Side-chain replacements in a minibinder against a putative Paraburkholderia porin

The target was a putative porin from an unclassified Paraburkholderia.

Target sequence: MANRCERRYVAGGSYAIGKATLYGGYELLLNDVPSTFTASPPQSMAFAGVRYRVTPALDLAAATYYHAYRHVDAHALSTGVNADYWLSKRTALYTDITYVINSSKAALSATGWATSVATTTVKTGANQLAVAVGVLRKF

Starting minibinder sequence: SPHNPHSEISYELRIELIVVIDPEQKAFIFVIILEEYERDLEKPHEPPRLLSRRELVFAIIIKPDGTLIRLVIVDGHGRIVLDIRIFIPN

All structures and binding outcomes described here were predicted from models of the binder with its target, and none was measured.

The first candidate carried E12D+R14K in strand 1 of the binder, where E12 rested against target K138 and R14 against target Y94. The pair was predicted to impair binding. Both new residues kept those partners, but binder I18, V20 and Q25 lost contact with target A114, A130 and V122, respectively. Since the charges were conserved, side-chain length or shape may have mattered, although the two replacements could not be separated.

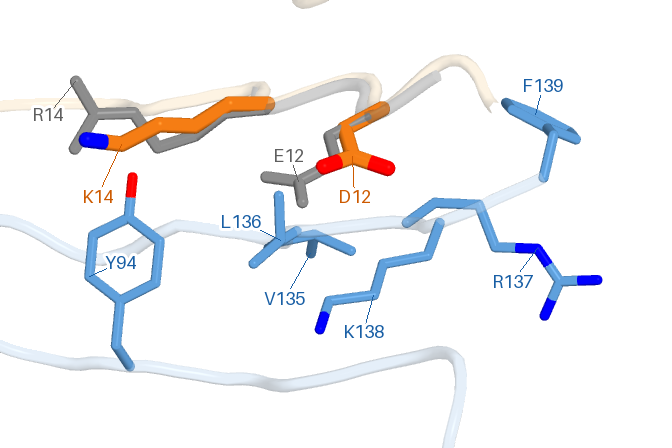
E12D+R14K near target Y94 and K138, with old side chains in gray, new ones in orange and target residues in blue. Here and below, any dashes link polar atoms that lie close in one sampled model; the text goes by what most predictions agree on, which may be fewer bonds.

I18K replaced a strand 1 isoleucine that lay against target A114 and A132. By the model, this candidate was more likely to bind, and it became the parent sequence. K18 touched target A130 and A132 and formed a hydrogen bond with the backbone of target A110. Binder V20 gained contacts with target A110 and Q128, while binder I29 and V31 lost some packing. A long, flexible side chain probably fitted over these small alanines better than a branched one.

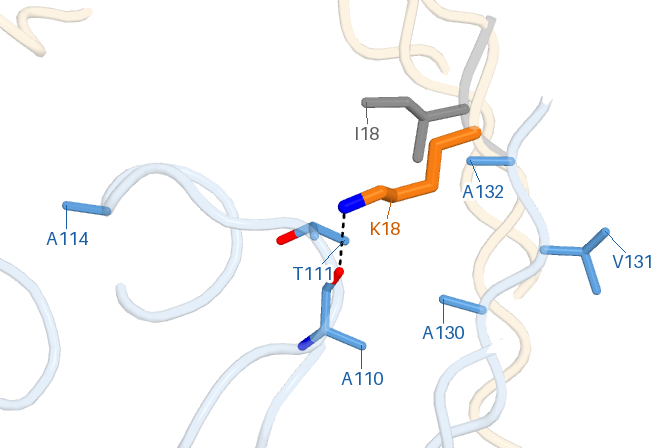
I18K with target A110, A114, A130 and A132.

In I15L+L17M, both original residues belonged to strand 1 and made backbone hydrogen bonds, I15 with target V135 and L17 with target V133. Predicted binding was essentially unchanged, so the parent sequence was kept. The bonds persisted, as expected for strand pairing, which uses main-chain atoms and can accommodate different hydrophobic side chains.

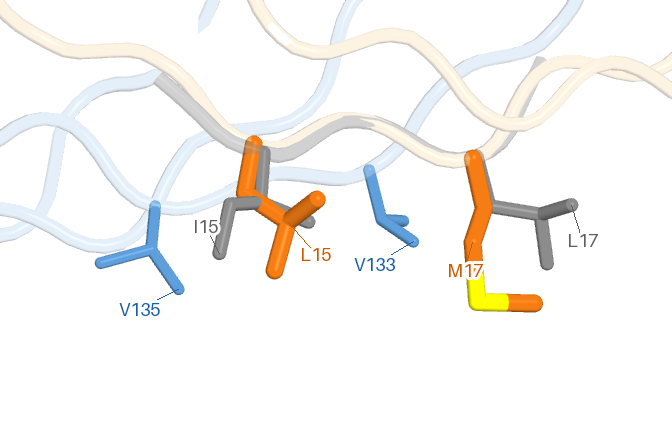
I15L+L17M opposite target V133 and V135.

L13A+E16Q altered the same strand. L13 paired with the backbone of target R137, while E16 hydrogen-bonded to target Y94, touched Y94 and A132, and sat near the like charge of target D96. The candidate was about as likely to bind as the parent sequence, by the model, and was not adopted. A13 maintained the pairing, and Q16 kept the bond to Y94 but left A132. Removing the negative charge near D96 brought no evident benefit in this combination.

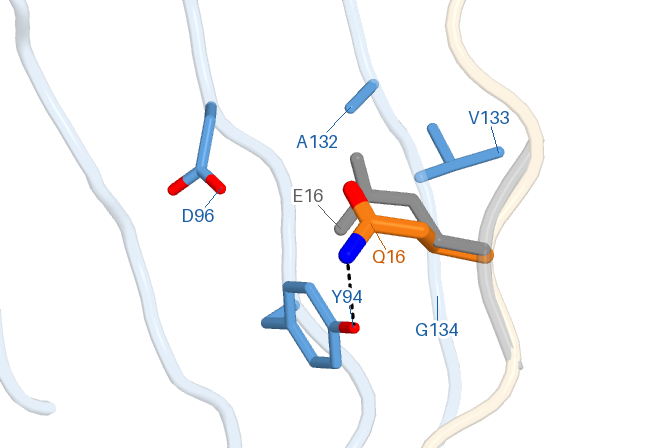
E16Q with target Y94, D96 and A132.

Y11E+R14F changed two strand 1 residues, a tyrosine paired with the backbone of target F139 and an arginine that now leaned on target L136. The predicted result was a severe impairment of binding. The model could not place this binder reliably, so no new contacts could be assigned. Losing the aromatic ring at position 11, losing the long arginine at position 14, or both could have been responsible.

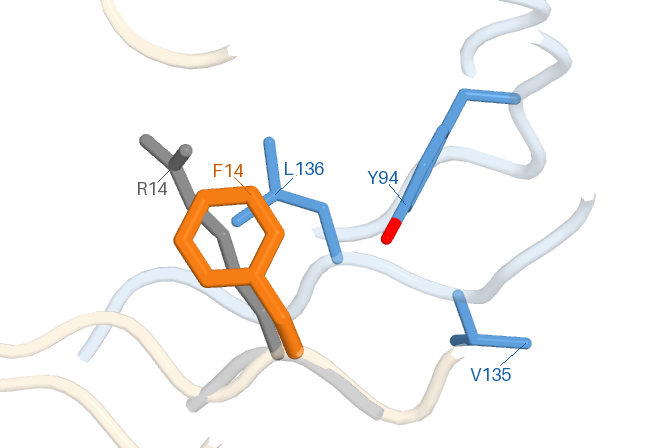
R14F near target Y94, V135 and L136.

L17F was tested alone at the strand 1 position paired with target V133. It made no appreciable difference to predicted binding and was not retained. F17 preserved the backbone bond without adding contacts, suggesting that there was room for a ring but little for it to grip.

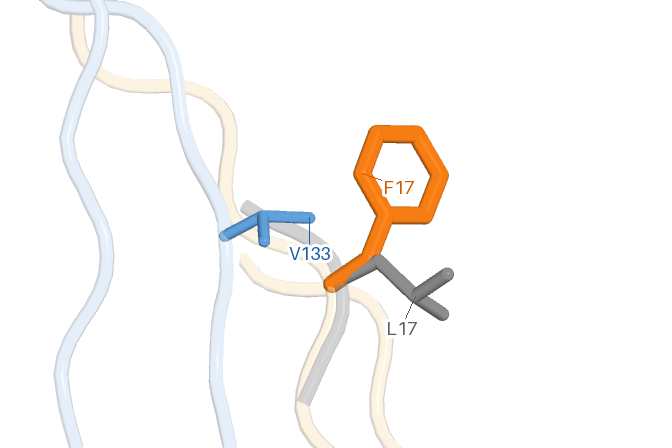
L17F opposite target V133.

K18M+I29N combined replacements in strands 1 and 2. K18 bonded to the backbone of target A110 and touched A130 and A132, while I29 contacted target T111 and T121. By the model, the likelihood of binding stayed about level, and the parent sequence stood. M18 lay against target T111, A130 and A132, whereas N29 only grazed target T119. Methionine cannot donate lysine's hydrogen bond, so the long, unbranched shape they share may have mattered more than the charge.

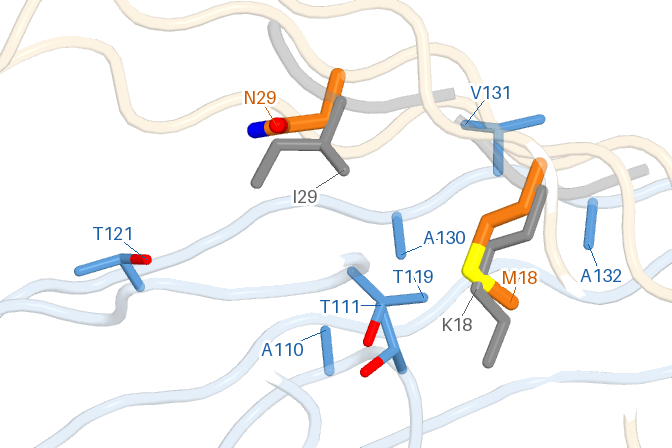
K18M+I29N with target A110, T111, T119, T121, A130 and A132.

A27N affected a strand 2 alanine with no consistent target contact. Its predicted effect on binding was negligible, and it was set aside. N27 found no lasting partner either. Binder Q25 lost its hydrogen bond to the backbone of target T121, apparently at little cost.

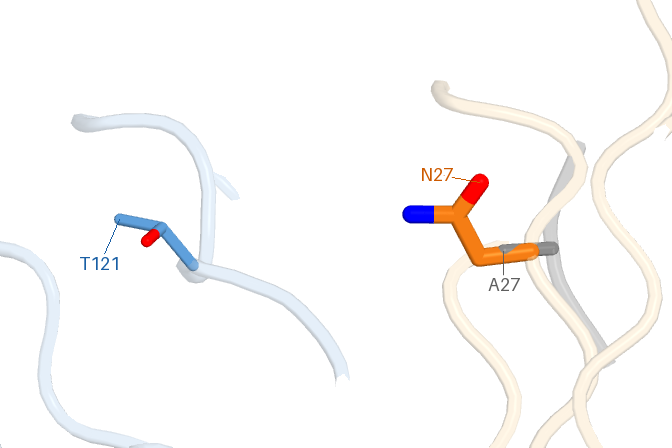
A27N near target T121.

In I15L+I61G, I15 was paired with target V135, and I61 in strand 3 lightly brushed target T120 and T121. This candidate was far less likely to bind, by the model. L15 kept its backbone bond, but G61 made no stable contact and the binder shifted, with its V20 leaving target A110 and its Q25 leaving target K123. Because I15L had been tolerated alongside L17M, glycine was the likelier cause. It favors strands poorly and may have loosened the binder's sheet.

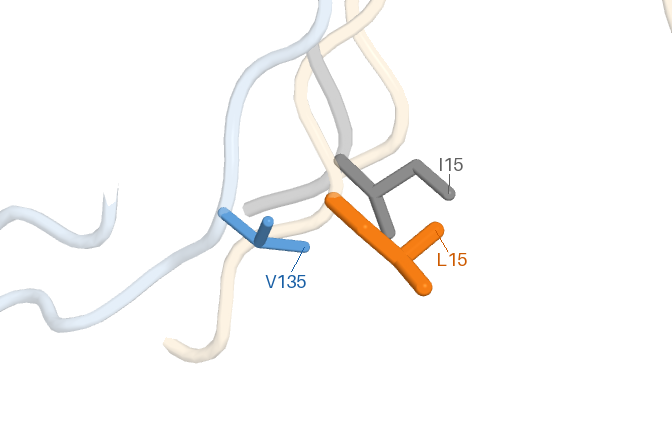
I15L opposite target V135.

V74S replaced a strand 4 valine that touched T115 in the target's helix. The model predicted much the same binding as for the parent sequence, which was kept. S74 had no persistent contact, while binder E55 gained a hydrogen bond to target S116. Either the valine contributed little or the new bond offset its loss.

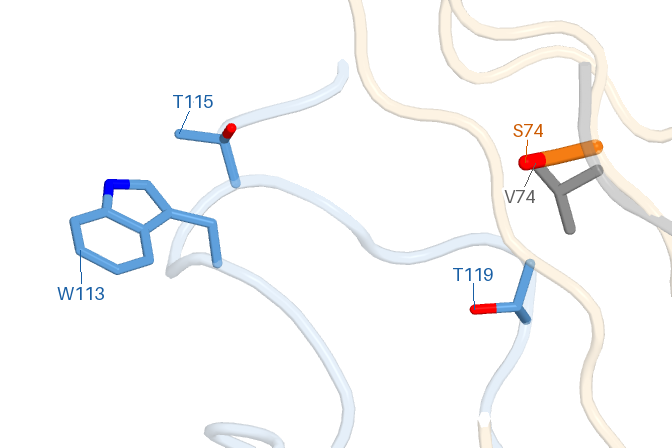
V74S near target W113, T115 and T119.

V19F lay in strand 1, where V19 formed a backbone hydrogen bond with target V131. The replacement was predicted to impair binding. That bond survived and some packing appeared elsewhere, but the flanking binder residues K18 and V20 lost contact with target A130 and Q128, respectively. The bulky ring may have disturbed the fit of this stretch, where valine is a natural strand former.

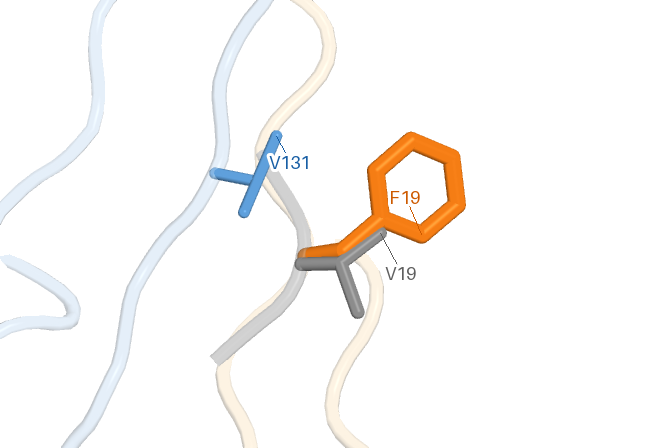
V19F opposite target V131.

L17F+I62P joined a replacement opposite target V133 with one in strand 3, where I62 had no regular target partner. The candidate was neither more nor less likely to bind, by the model, and was not carried forward. F17 again held the backbone pairing, and P62 stayed off the interface. Proline often disrupts strands, and the contacts did not explain its tolerance here.

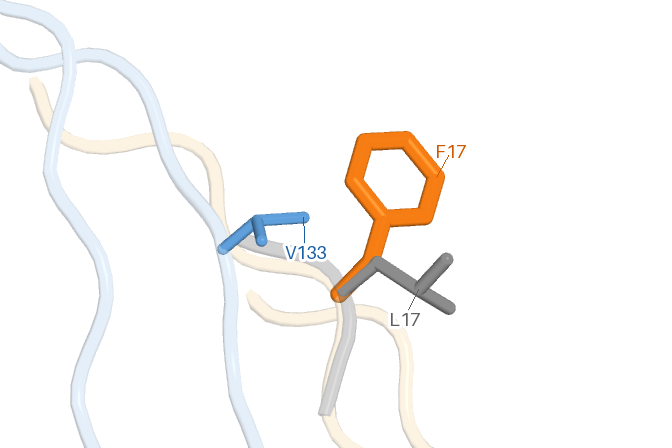
L17F opposite target V133.

L13R changed the strand 1 leucine paired with the backbone of target R137. By the model, it made the binder less likely to bind. R13 retained the pairing and even added contact with target F139. As alanine had been tolerated here in L13A+E16Q, the loss of leucine was an unlikely explanation, and placing a positive charge opposite R137 was a more plausible one.

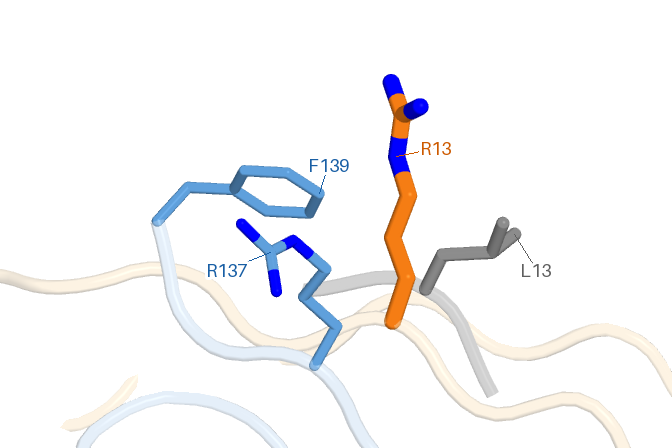
L13R with target R137 and F139.

H3K altered a loop histidine near the binder's N terminus that did not engage the target. Predicted binding remained comparable, and the parent sequence was unchanged. K3 was also out of contact. Binder E24 gained a salt bridge with target K123, while binder K18 lost its contacts with target A110 and A130, again suggesting that the K18 hydrogen bond was dispensable.

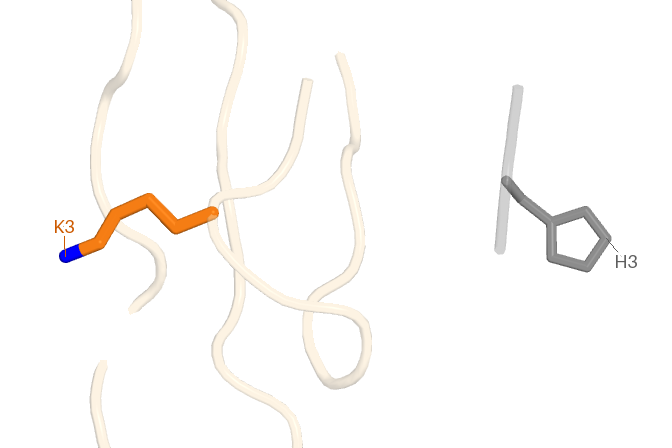
H3K, with the old binder laid onto the new pose and no target residue close enough to be drawn.

S7V+L17F fell within strand 1, where S7 had no sustained target contact and L17 paired with target V133. Together they were predicted to improve binding, and this candidate became the parent sequence. V7 remained off the interface and F17 kept the backbone bond, but the binder shifted. Its D22 gained a hydrogen bond to target Q128, its P23 met target A126 and its R14 returned to target Y94, while its K18 let go of target A110 and A130. L17F alone had been neutral, so the gain presumably required S7V, by itself or in combination. Valine may have stabilized the strand.

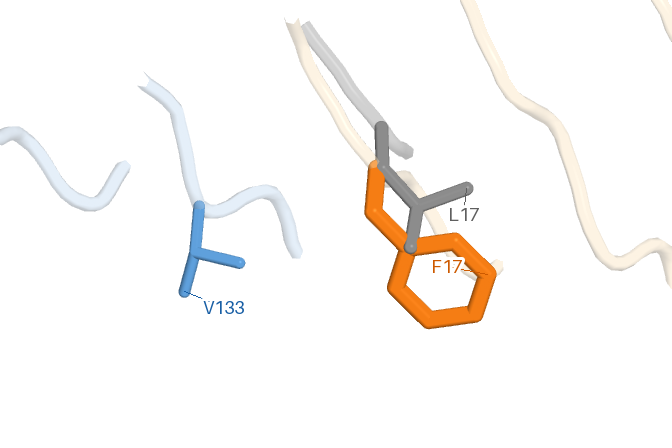
L17F opposite target V133.

E12D+E16L replaced two strand 1 glutamates. E12 lay against target L136 and K138, and E16 hydrogen-bonded to target Y94 while touching Y94 and A132. The model predicted a large impairment of binding. The binder adopted a different pose, in which D12 only skimmed target Y94, V135 and L136, and L16 contacted target T111 and A132. Unlike the glutamine tolerated earlier, leucine could not hydrogen-bond to Y94, which may have helped to hold the strands in register. E12D had also appeared in an earlier impaired candidate, however, and could have contributed.

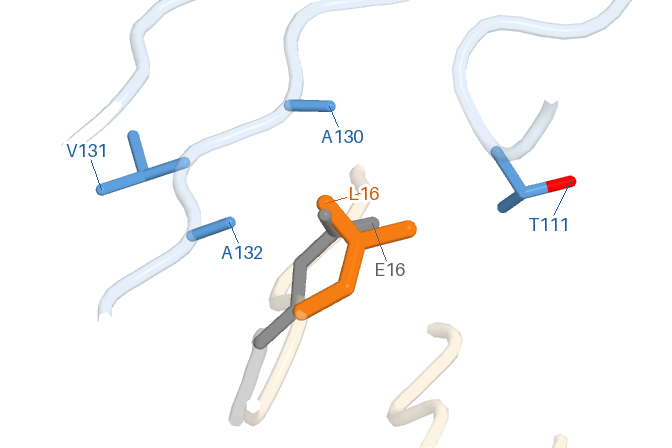
E16L near target T111, A130 and A132, with the old binder laid onto the new pose.

L68E put a charge in strand 4, in place of a leucine with no stable target contact. By the model, the candidate was about equally likely to bind, and it was not kept. E68 also stayed clear of the target. Gains elsewhere, including a hydrogen bond from binder R70 to the backbone of target A118, may have balanced lost packing by binder R14, V20 and I61.

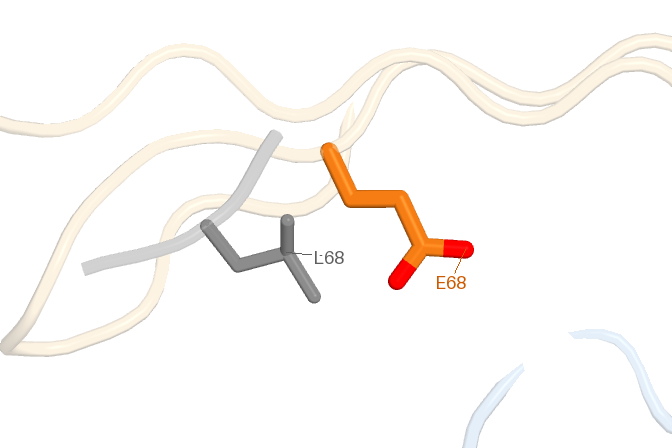
L68E, with the old binder laid onto the new pose and no target residue close enough to be drawn.

Q25K+A59S involved strands 2 and 3. Q25 rested on target T120 and bonded to its backbone, and A59 made only glancing contact with target A118. The pair left predicted binding about where it was and was not adopted. K25 still touched T120 but bonded to the backbone of target T121, while S59 just reached target T119. This target loop appeared to accept either long hydrogen-bond donor.

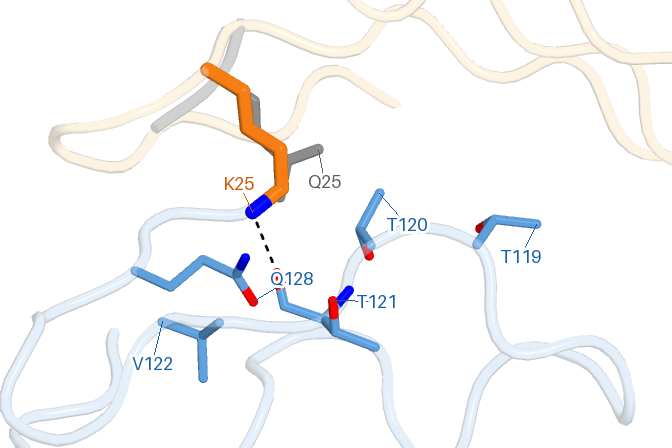
Q25K with target T119, T120 and T121.

L34V shortened a strand 2 leucine that made no lasting contact with the target. No meaningful change in binding was predicted, and the parent sequence was retained. V34 likewise had no partner. Binder R53 and E55 gained hydrogen bonds to the backbone of target A114 and S116, respectively, and binder V74 left target A118, with little apparent net effect.

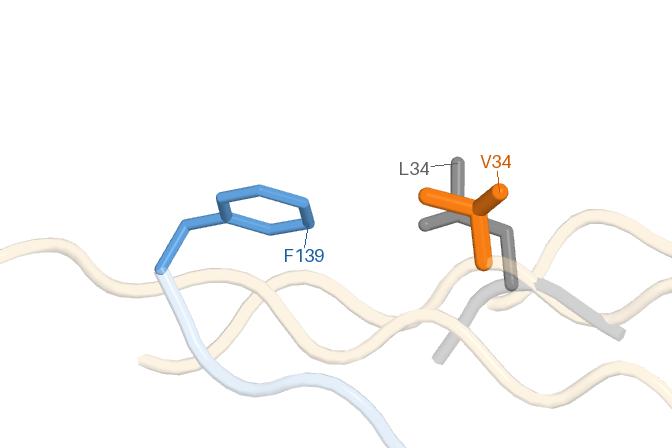
L34V near target F139.

The best design overall was the S7V+L17F candidate, which also carried I18K. By the model, it was far more likely to bind than the starting design, and its interface was predicted with confidence.

Final minibinder sequence: SPHNPHVEISYELRIEFKVVIDPEQKAFIFVIILEEYERDLEKPHEPPRLLSRRELVFAIIIKPDGTLIRLVIVDGHGRIVLDIRIFIPN

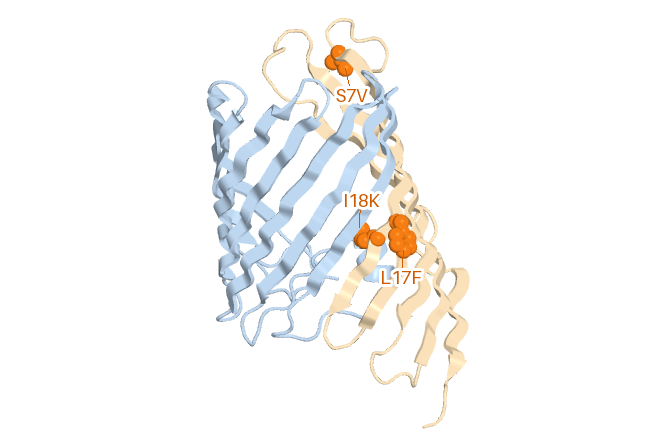
The final complex, with the target in pale blue, the binder in pale orange and side chains that differ from the start as orange spheres.

The predictions favored a binder that extended the target's sheet, with binder positions 11, 13, 15, 17, 19 and 21 pairing through the backbone with target F139, R137, V135, V133, V131 and L129, respectively. Uncharged, mostly hydrophobic side chains suited these positions. Position 17 accepted leucine, methionine or phenylalanine, whereas valine was preferred to phenylalanine at 19. On the strand's other face, the model favored a long, unbranched side chain at 18 over target A132 and a hydrogen-bonding glutamate or glutamine at 16 beside target Y94. Binder Y11, E12 and R14 seemed best preserved, although each was replaced only as part of a pair.

Beyond that strand pairing, binder D22 and Q25 supplied hydrogen bonds to target Q128 and T120, and hydrophobic binder residues V57, I61, V72, V74 and I80 covered the target's helix and adjoining loop from A114 to T119, though V74 could be spared. Valine at binder position 7 was favored in company with F17, despite lying outside the interface. The predictions argued against arginine at 13 and a bulky ring at 19 and, less certainly, against glycine at 61, a shortened side chain at 12 and the loss of hydrogen bonding at 16.